# Editing a two-helix minibinder against a phospholipid phosphatase

A methionine, with its long, flexible, nonpolar side chain, sat in a loop at one end of the binding site. It belonged to the target, a membrane-associated phospholipid phosphatase from Micromonosporaceae, whose sequence here may cover only one domain.

Target sequence: MLRERYRSWWWDVALLAGLAGTTWLVAAGVTHDLDLAVRDWCLAHQPDWAYWTARALNLFGQGWLLMYVISGALTVYLLVKRRDWRWALPIVVGYFLTSATAGPMKLLTDRAAPRNPSPNAVELFQDPAGMSFPSGHVVNAIFWWGVIVLLVRQIRPVPVVLERWVRFAPPIIVLGTTTYLAFHWVTDGVAALFLGVFIWRLFLRLPWPRILPQ

Starting binder: KPLRKILKFLLKFLEKLKKKAKKKIKNYDGDDGEYYYELQYLYDEFTIFYKIVKKLLMYEDDDHDQ

In silico complex, binder last:
Amino acid sequence: MLRERYRSWWWDVALLAGLAGTTWLVAAGVTHDLDLAVRDWCLAHQPDWAYWTARALNLFGQGWLLMYVISGALTVYLLVKRRDWRWALPIVVGYFLTSATAGPMKLLTDRAAPRNPSPNAVELFQDPAGMSFPSGHVVNAIFWWGVIVLLVRQIRPVPVVLERWVRFAPPIIVLGTTTYLAFHWVTDGVAALFLGVFIWRLFLRLPWPRILPQ
Amino acid sequence: KPLRKILKFLLKFLEKLKKKAKKKIKNYDGDDGEYYYELQYLYDEFTIFYKIVKKLLMYEDDDHDQ
Repeated sequence: MLRERYRSWWWDVALLAGLAGTTWLVAAGVTHDLDLAVRDWCLAHQPDWAYWTARALNLFGQGWLLMYVISGALTVYLLVKRRDWRWALPIVVGYFLTSATAGPMKLLTDRAAPRNPSPNAVELFQDPAGMSFPSGHVVNAIFWWGVIVLLVRQIRPVPVVLERWVRFAPPIIVLGTTTYLAFHWVTDGVAALFLGVFIWRLFLRLPWPRILPQ
Repeated sequence: KPLRKILKFLLKFLEKLKKKAKKKIKNYDGDDGEYYYELQYLYDEFTIFYKIVKKLLMYEDDDHDQ
């Protein structure tokens, strides 16, 4: 991670402006033709092999896998090996950061999923109700792979090339697969990119070298 | 006192979120089970956050005993 980037408040403002701007464009209906066209194309072009490949790749953003299984196992290992409760803090703080931002947005925007048959499914703030905006899988792909790398680095070195692949590939894969599977509108994913990067930057602003025992 | 003001704001915000989620749960008469379970999950999360913020606010008040 490039720590110098996290000292600039300009990037945080730009990310929040991007999130707010994307939300406004969706609410105003500006992006609805794009969202509908992408959904319809994806549903029309899903042979079984492509569908199941996308389902498997979508696990790169699966919250229970990334948070409970992978990050959780790493956290338990560090708690046992290092014998200090503070090794639970990255996973606990990460849980609150992701839930306290994406959760309220999902509840308040009330966007139905693309597979909902209603013509109003693409709309924010209208029936039918849903939890589609923003995409939790994309947020998780950005945030929890970051936590995973942070935790693995406490056990062994992580080569820079491996870290770059683990940090860049999952969000791209998940944005593509969740949109392709019609689990999320493409604008759900775009908003999630802004939110995910923003909360990861907030997470890194905490002084982890001073908080975690070495 | 900035911490106390932040905690009071968060408590009020979480109370509004809990009430909105609870109202949606009680008024829901559809058959989308996944939506209903996700809504219940959010309500539980907001309740946990609410309890934590409330306890922190009580500790802040105790530290400034009068």

All structures were computed, and every effect described reflects how a predictive model rated the interface rather than a measurement.

Beside that methionine, Met131, lay the target's loop residues Asp110, Ala129 and Gly130, and a largely nonpolar helical surface running from Tyr95 to Leu108. Below, residues numbered 95 or higher are the target's, and the rest are the binder's.

The binder's first helix placed Leu17, Lys20, Ala21 and Lys24 along the stretch from Pro104 to Asp110. Its second helix ran from Tyr35, at the methionine's loop, to Phe49, beside Tyr95 and Phe96. Each step edited the best design so far, called the reference, and was compared with it.

## Step 1: Glu38→Tyr, Leu42→Gln and Ile52→Val

Predicted binding was weaker with these three edits. In the reference, Glu38 formed a salt bridge with Lys106, Leu42 rested on Gly103 and Met131, and Ile52 had no consistent contact. Tyrosine removed a charge and glutamine made a nonpolar contact polar, but the variant could not be placed reliably, leaving the cause open.

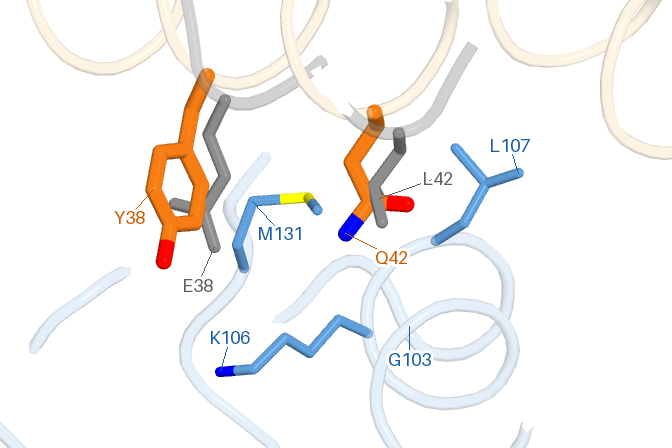
Leu42→Gln and Glu38→Tyr near Gly103, Lys106, Leu107 and Met131, with old side chains gray, new ones orange and target residues blue. In every panel, a dashed line is a polar contact in that particular model; a bond that most other predictions lack is treated as absent in the text.

## Step 2: Tyr35→Phe, Leu39→Phe and Ile52→Glu

This variant was far inferior by the score, and its position on the target was uncertain. Tyr35 had covered Ala129, Gly130 and Met131, while Leu39 also touched Met131. Losing a hydroxyl and adding a bulky ring may have spoiled the fit at this loop, though the new charge at position 52 could also have contributed.

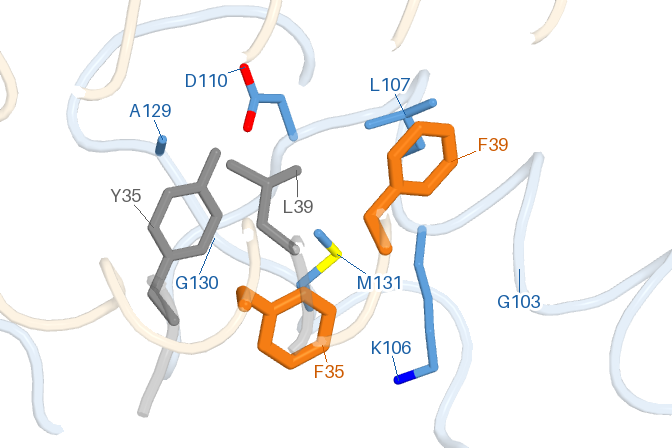
Tyr35→Phe and Leu39→Phe near Ala129, Gly130 and Met131, overlaid on the reference pose.

## Step 3: Lys24→Arg and Glu38→Met

The modelled interaction was essentially unchanged, so the starting design remained the reference. Arg24 gave up the lysine's packing and backbone hydrogen bond with Leu107, but paired with both Asp110 and Asp127 and touched Ala129. Met38 stayed on Met131 without the Lys106 salt bridge. Lys20 took over the backbone bond and Phe13 reached Pro104 and Leu108, so gains may have offset losses.

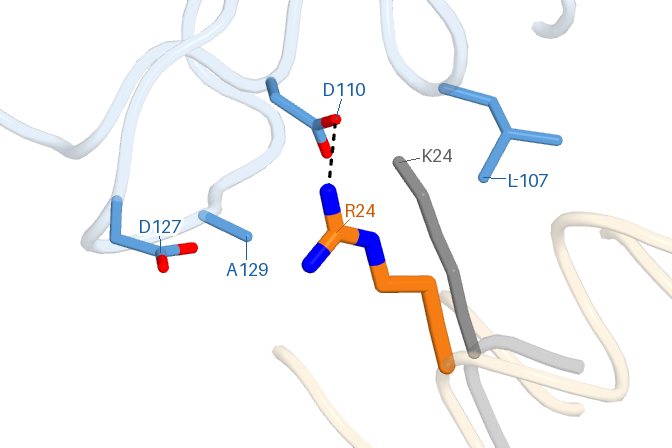
Lys24→Arg with Leu107, Asp110, Asp127 and Ala129.

## Step 4: Leu42→Ala and Phe46→Leu

Shrinking these two side chains was expected to reduce affinity. Ala42 left Gly103 and only grazed Met131. Where Phe46 had lain against Pro104 and Leu107, leucine just brushed Leu107. Together the edits thinned the nonpolar middle of the interface, a likely cost that could not be assigned to either alone.

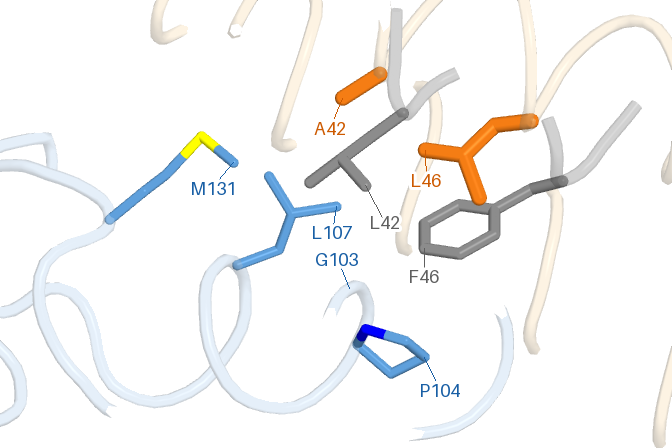
Phe46→Leu and Leu42→Ala with Gly103, Pro104, Leu107 and Met131.

## Step 5: Tyr35→Phe and Glu45→Tyr

The pair was predicted to bind worse. Phe35 held Met131 but lost Ala129 and Gly130. Tyr45 spread over Tyr95, Phe96, Ser99 and Ala100, yet lacked the glutamate's hydrogen bonds to Tyr95 and Ser99, and Phe49 lost Ala100. The extra ring apparently did not repay these losses.

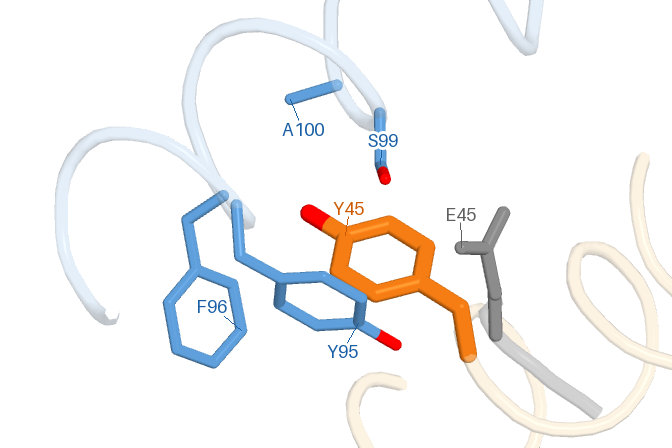
Glu45→Tyr with Tyr95, Phe96, Ser99 and Ala100.

## Step 6: Leu39→Phe, Phe46→Ile and Phe49→His

Predicted binding was much weaker, and no dependable pose emerged. Phe46 had covered Pro104 and Leu107, and Phe49 had spanned Tyr95, Phe96, Ser99 and Ala100. Smaller isoleucine and more polar histidine plausibly suited these surfaces less well, although the added bulk beside Met131 was another suspect.

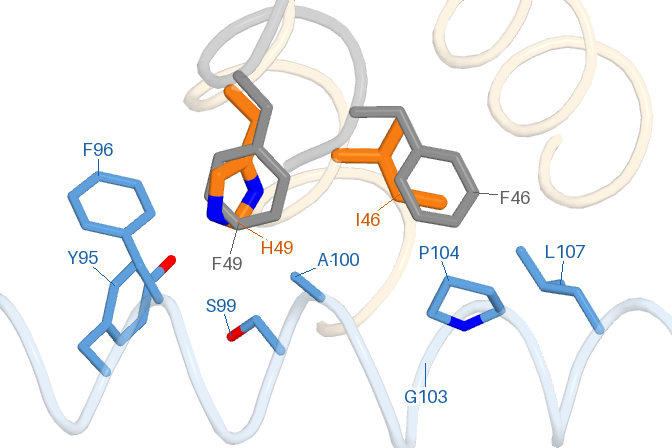
Phe49→His and Phe46→Ile with Tyr95, Phe96, Pro104, Leu107 and neighbouring target residues.

## Step 7: Glu45→Asp and Ile52→Ala

This design was superior by the score and became the reference. Asp45, one carbon shorter than glutamate, kept the hydrogen bond and packing with Tyr95 but lost the bond to Ser99. Ala52 lightly touched Phe96, and Leu42 gained Leu107. Shorter side chains may have let the helix settle more closely, but the contacts did not clearly explain the gain.

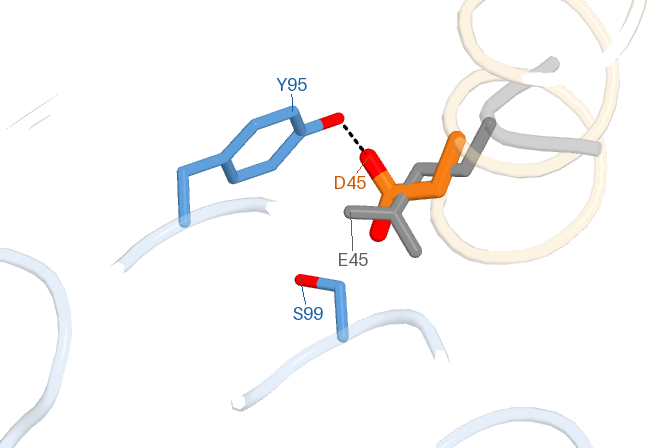
Glu45→Asp with Tyr95 and Ser99.

## Step 8: Leu39→Phe, Leu42→Arg and Ile48→Thr

These edits were expected to reduce affinity sharply, and left the binding pose unresolved. Arginine put a positive charge where Leu42 had met Gly103, Leu107 and Met131, probably unwelcome so near Lys106. Ile48 had only skimmed Tyr95. Leu39→Phe had now accompanied three large losses, though never on its own.

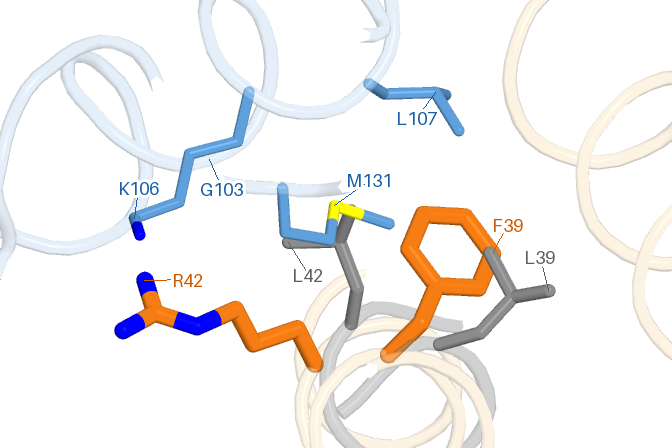
Leu42→Arg and Leu39→Phe near Gly103, Lys106, Leu107 and Met131, overlaid on the reference pose.

## Step 9: Lys24→Arg and Leu42→Gln

The modelled interaction got weaker. Gln42 kept Gly103 and Met131 but lost Leu107. Arg24 also left Leu107, while retaining the Asp110 salt bridge and touching Ala129. Since Arg24 had been tolerated in step 3, a polar amide on a nonpolar patch seemed the likelier liability, though the backgrounds differed.

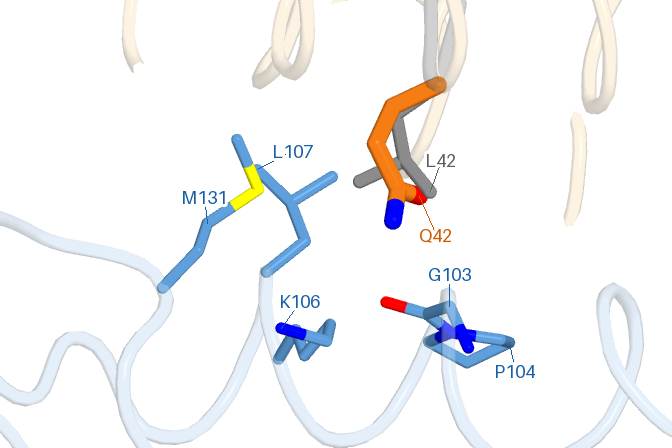
Leu42→Gln with Gly103, Pro104, Lys106, Leu107 and Met131.

## Step 10: Ala21→Glu, Tyr35→Leu and Phe49→Thr

The variant was predicted to bind far worse and could not be positioned with confidence. Glutamate brought charge to the spot where Ala21 touched Leu107. The other edits removed the rings at the two ends of the interface, over the Met131 loop and beside Phe96. Any of the three could have been costly.

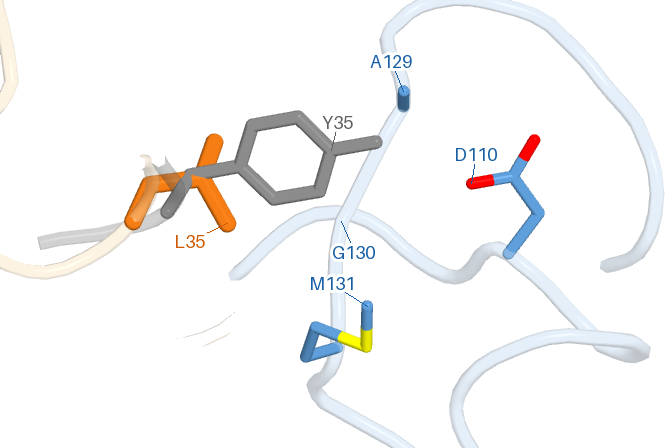
Tyr35→Leu near Asp110, Ala129, Gly130 and Met131, overlaid on the reference pose.

## Step 11: Tyr35→Phe and Phe49→Ile

By the score, this pair was inferior. Phe35 again kept only Met131, suggesting that the tyrosine hydroxyl helped the ring sit across the loop. Ile49 retained Phe96 but lost Tyr95, Ser99 and Ala100, as might be expected when a compact branched chain replaces a broad ring. Leu42 also slipped off Met131.

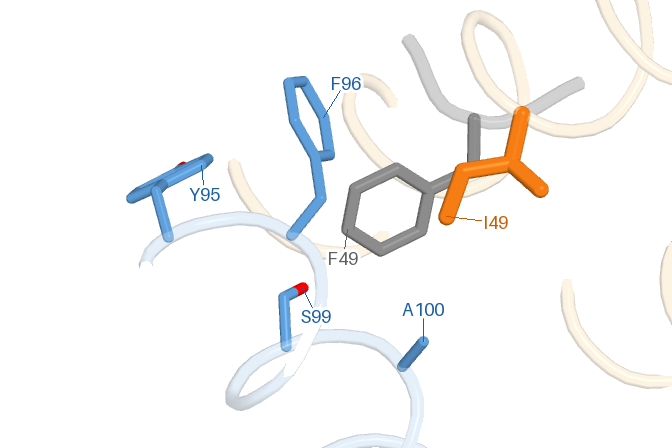
Phe49→Ile with Tyr95, Phe96, Ser99 and Ala100.

## Step 12: Lys18→Leu, Lys24→Asn and Glu38→Gln

Predicted binding was stronger, and all three edits entered the reference. Position 18 had no regular target contact before or after. Asn24 only brushed Leu107, Asp110 and Ala129, and Gln38 kept Met131 without the Lys106 salt bridge. Meanwhile Lys20 paired with Asp110, Phe13 gained Leu108, and Asp45 bonded to Ser99, though some packing along the second helix was lost. The original salt bridges thus appeared dispensable, but the contacts did not single out a source for the gain.

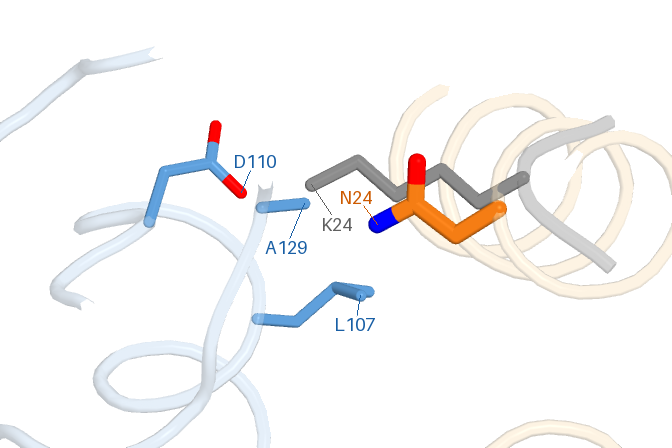
Lys24→Asn with Leu107, Asp110 and Ala129.

## Step 13: Ile6→Leu, Phe9→Ala and Gly33→Glu

The score hardly moved, and the edits were not kept. None of these positions, two in the first helix and one in the second, consistently touched the target in either design, which probably explained the indifference.

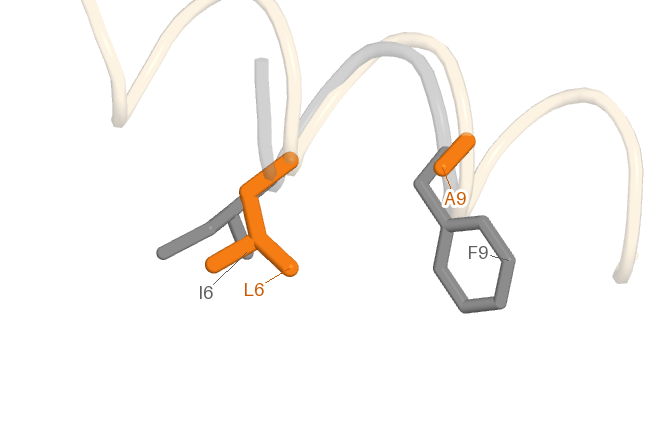
Ile6→Leu and Phe9→Ala, with no target residue near enough to draw.

## Step 14: Asn24→Ser, Leu42→Ile and Phe46→Ser

The modelled interaction got much weaker. Ile42 preserved the Gly103 and Met131 contacts and added Leu107, while Ser24 only grazed Leu107. Ser46, however, lost everything the phenylalanine had covered on Gly103, Pro104 and Leu107, and Ala21 lost Leu107 too. The missing ring was the most plausible cause: glycine has no side chain, leaving room that a large binder residue can fill.

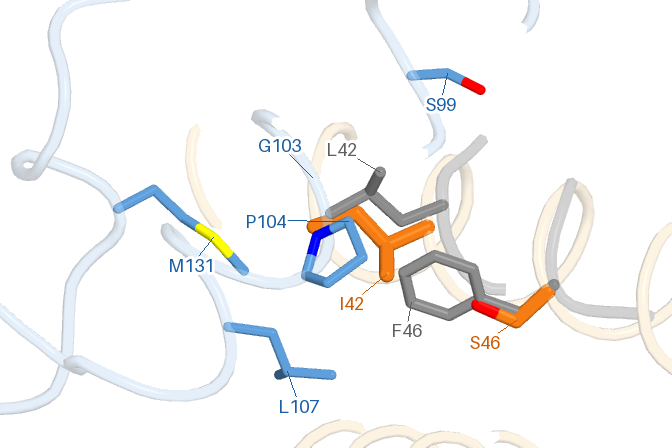
Leu42→Ile and Phe46→Ser with Ser99, Gly103, Pro104, Leu107 and Met131.

## Step 15: Phe13→Leu and Lys20→Leu

These two leucines were expected to reduce affinity greatly, and gave no trustworthy pose. Phe13 had lain on Pro104 and Leu108. Lys20 had done two jobs, resting its carbon chain on Leu107 and Leu108 while its charged tip met Asp110. Leucine could not supply that charge, which may have mattered more with Lys24 gone.

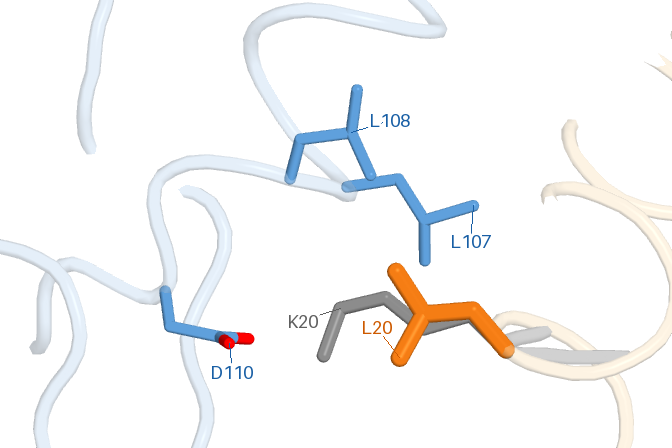
Lys20→Leu near Leu107, Leu108 and Asp110, overlaid on the reference pose.

## Step 16: Lys20→Arg, Tyr35→Gln and Phe46→Leu

This combination was far inferior by the score, with its placement in doubt. Arginine preserved the charge that had faced Asp110, but the other edits removed the rings over Gly130 and Met131 and over Gly103, Pro104 and Leu107. Earlier results made those removals the stronger suspects without clearing the arginine.

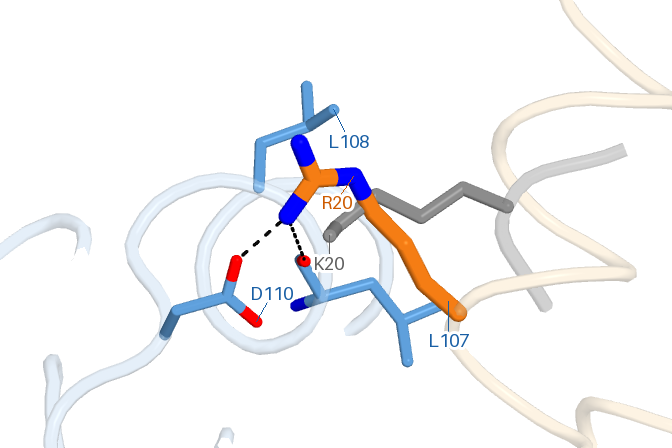
Lys20→Arg with Leu107, Leu108 and Asp110.

## Step 17: Lys1→Ser, Lys16→Phe and Leu42→Ala

These edits were expected to enhance affinity and were carried forward. Terminal Ser1 stayed clear of the target, while Phe16 met Leu108, which the lysine had not reliably reached. Ala42 left Gly103 and just skimmed Met131. Gln38 gained a hydrogen bond to Lys106, and Phe49 gained Tyr95 and Ser99, although Asp45 lost its Ser99 bond and Ile48 lost Phe96. The new ring may have helped, but was not tested alone. Alanine was tolerated here with Phe46 intact, pointing to Phe46→Leu as the likelier problem in step 4.

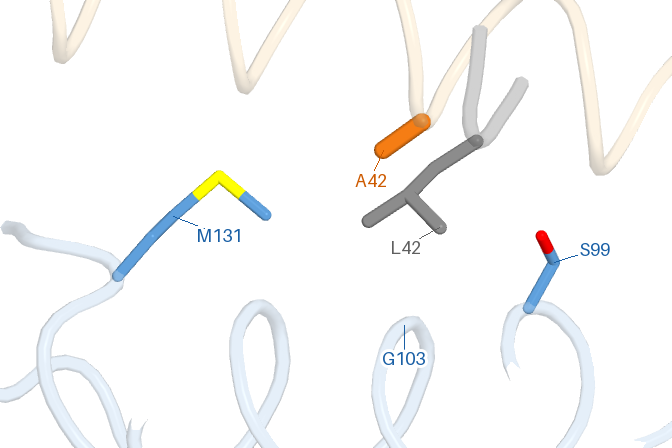
Leu42→Ala with Ser99, Gly103 and Met131.

## The resulting design

The design from step 17 was the best overall, with a confidently modelled interface and predicted binding far stronger than at the start. It carried Lys1→Ser, Lys16→Phe, Lys18→Leu, Lys24→Asn, Glu38→Gln, Leu42→Ala, Glu45→Asp and Ile52→Ala.

Final binder: SPLRKILKFLLKFLEFLLKKAKKNIKNYDGDDGEYYYQLQYAYDDFTIFYKAVKKLLMYEDDDHDQ

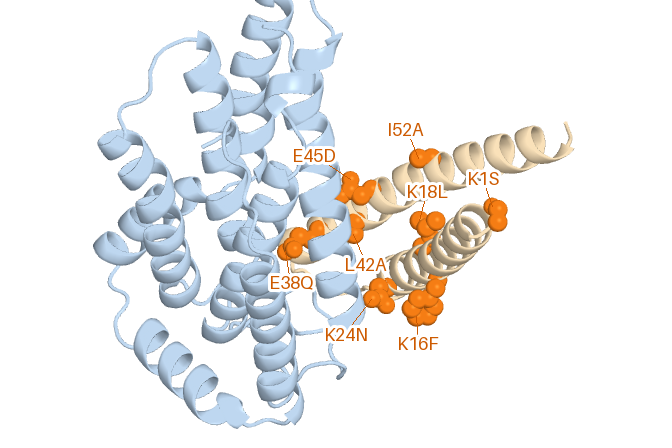
The whole final complex, with the target pale blue, the binder pale orange and side chains that differ from the start as orange spheres.

## What this target wants from a binder

The predictions favored three aromatic anchors on the binder's second helix: Tyr35 across the Met131 loop, Phe46 over Gly103, Pro104 and Leu107, and Phe49 against Tyr95, Phe96, Ser99 and Ala100. Every variant that replaced one fared worse, although each also carried other edits.

On the first helix, they favored nonpolar cover for the target's Leu107 and Leu108 from Phe13, Phe16, Leu17 and Ala21, with Lys20 reaching Asp110. Polar side chains fitted where they had partners, as Gln38 did with Lys106 and Asp45 with Tyr95. Position 42 accepted leucine or, with Phe46 present, alanine, and positions 24 and 38 did not need a charge.

With the same caution about combined edits, the predictions argued against phenylalanine at 39, glutamine or arginine at 42, tyrosine at 45 and glutamate at 21. Above all, they discouraged trading away the anchoring rings, or even the hydroxyl of Tyr35.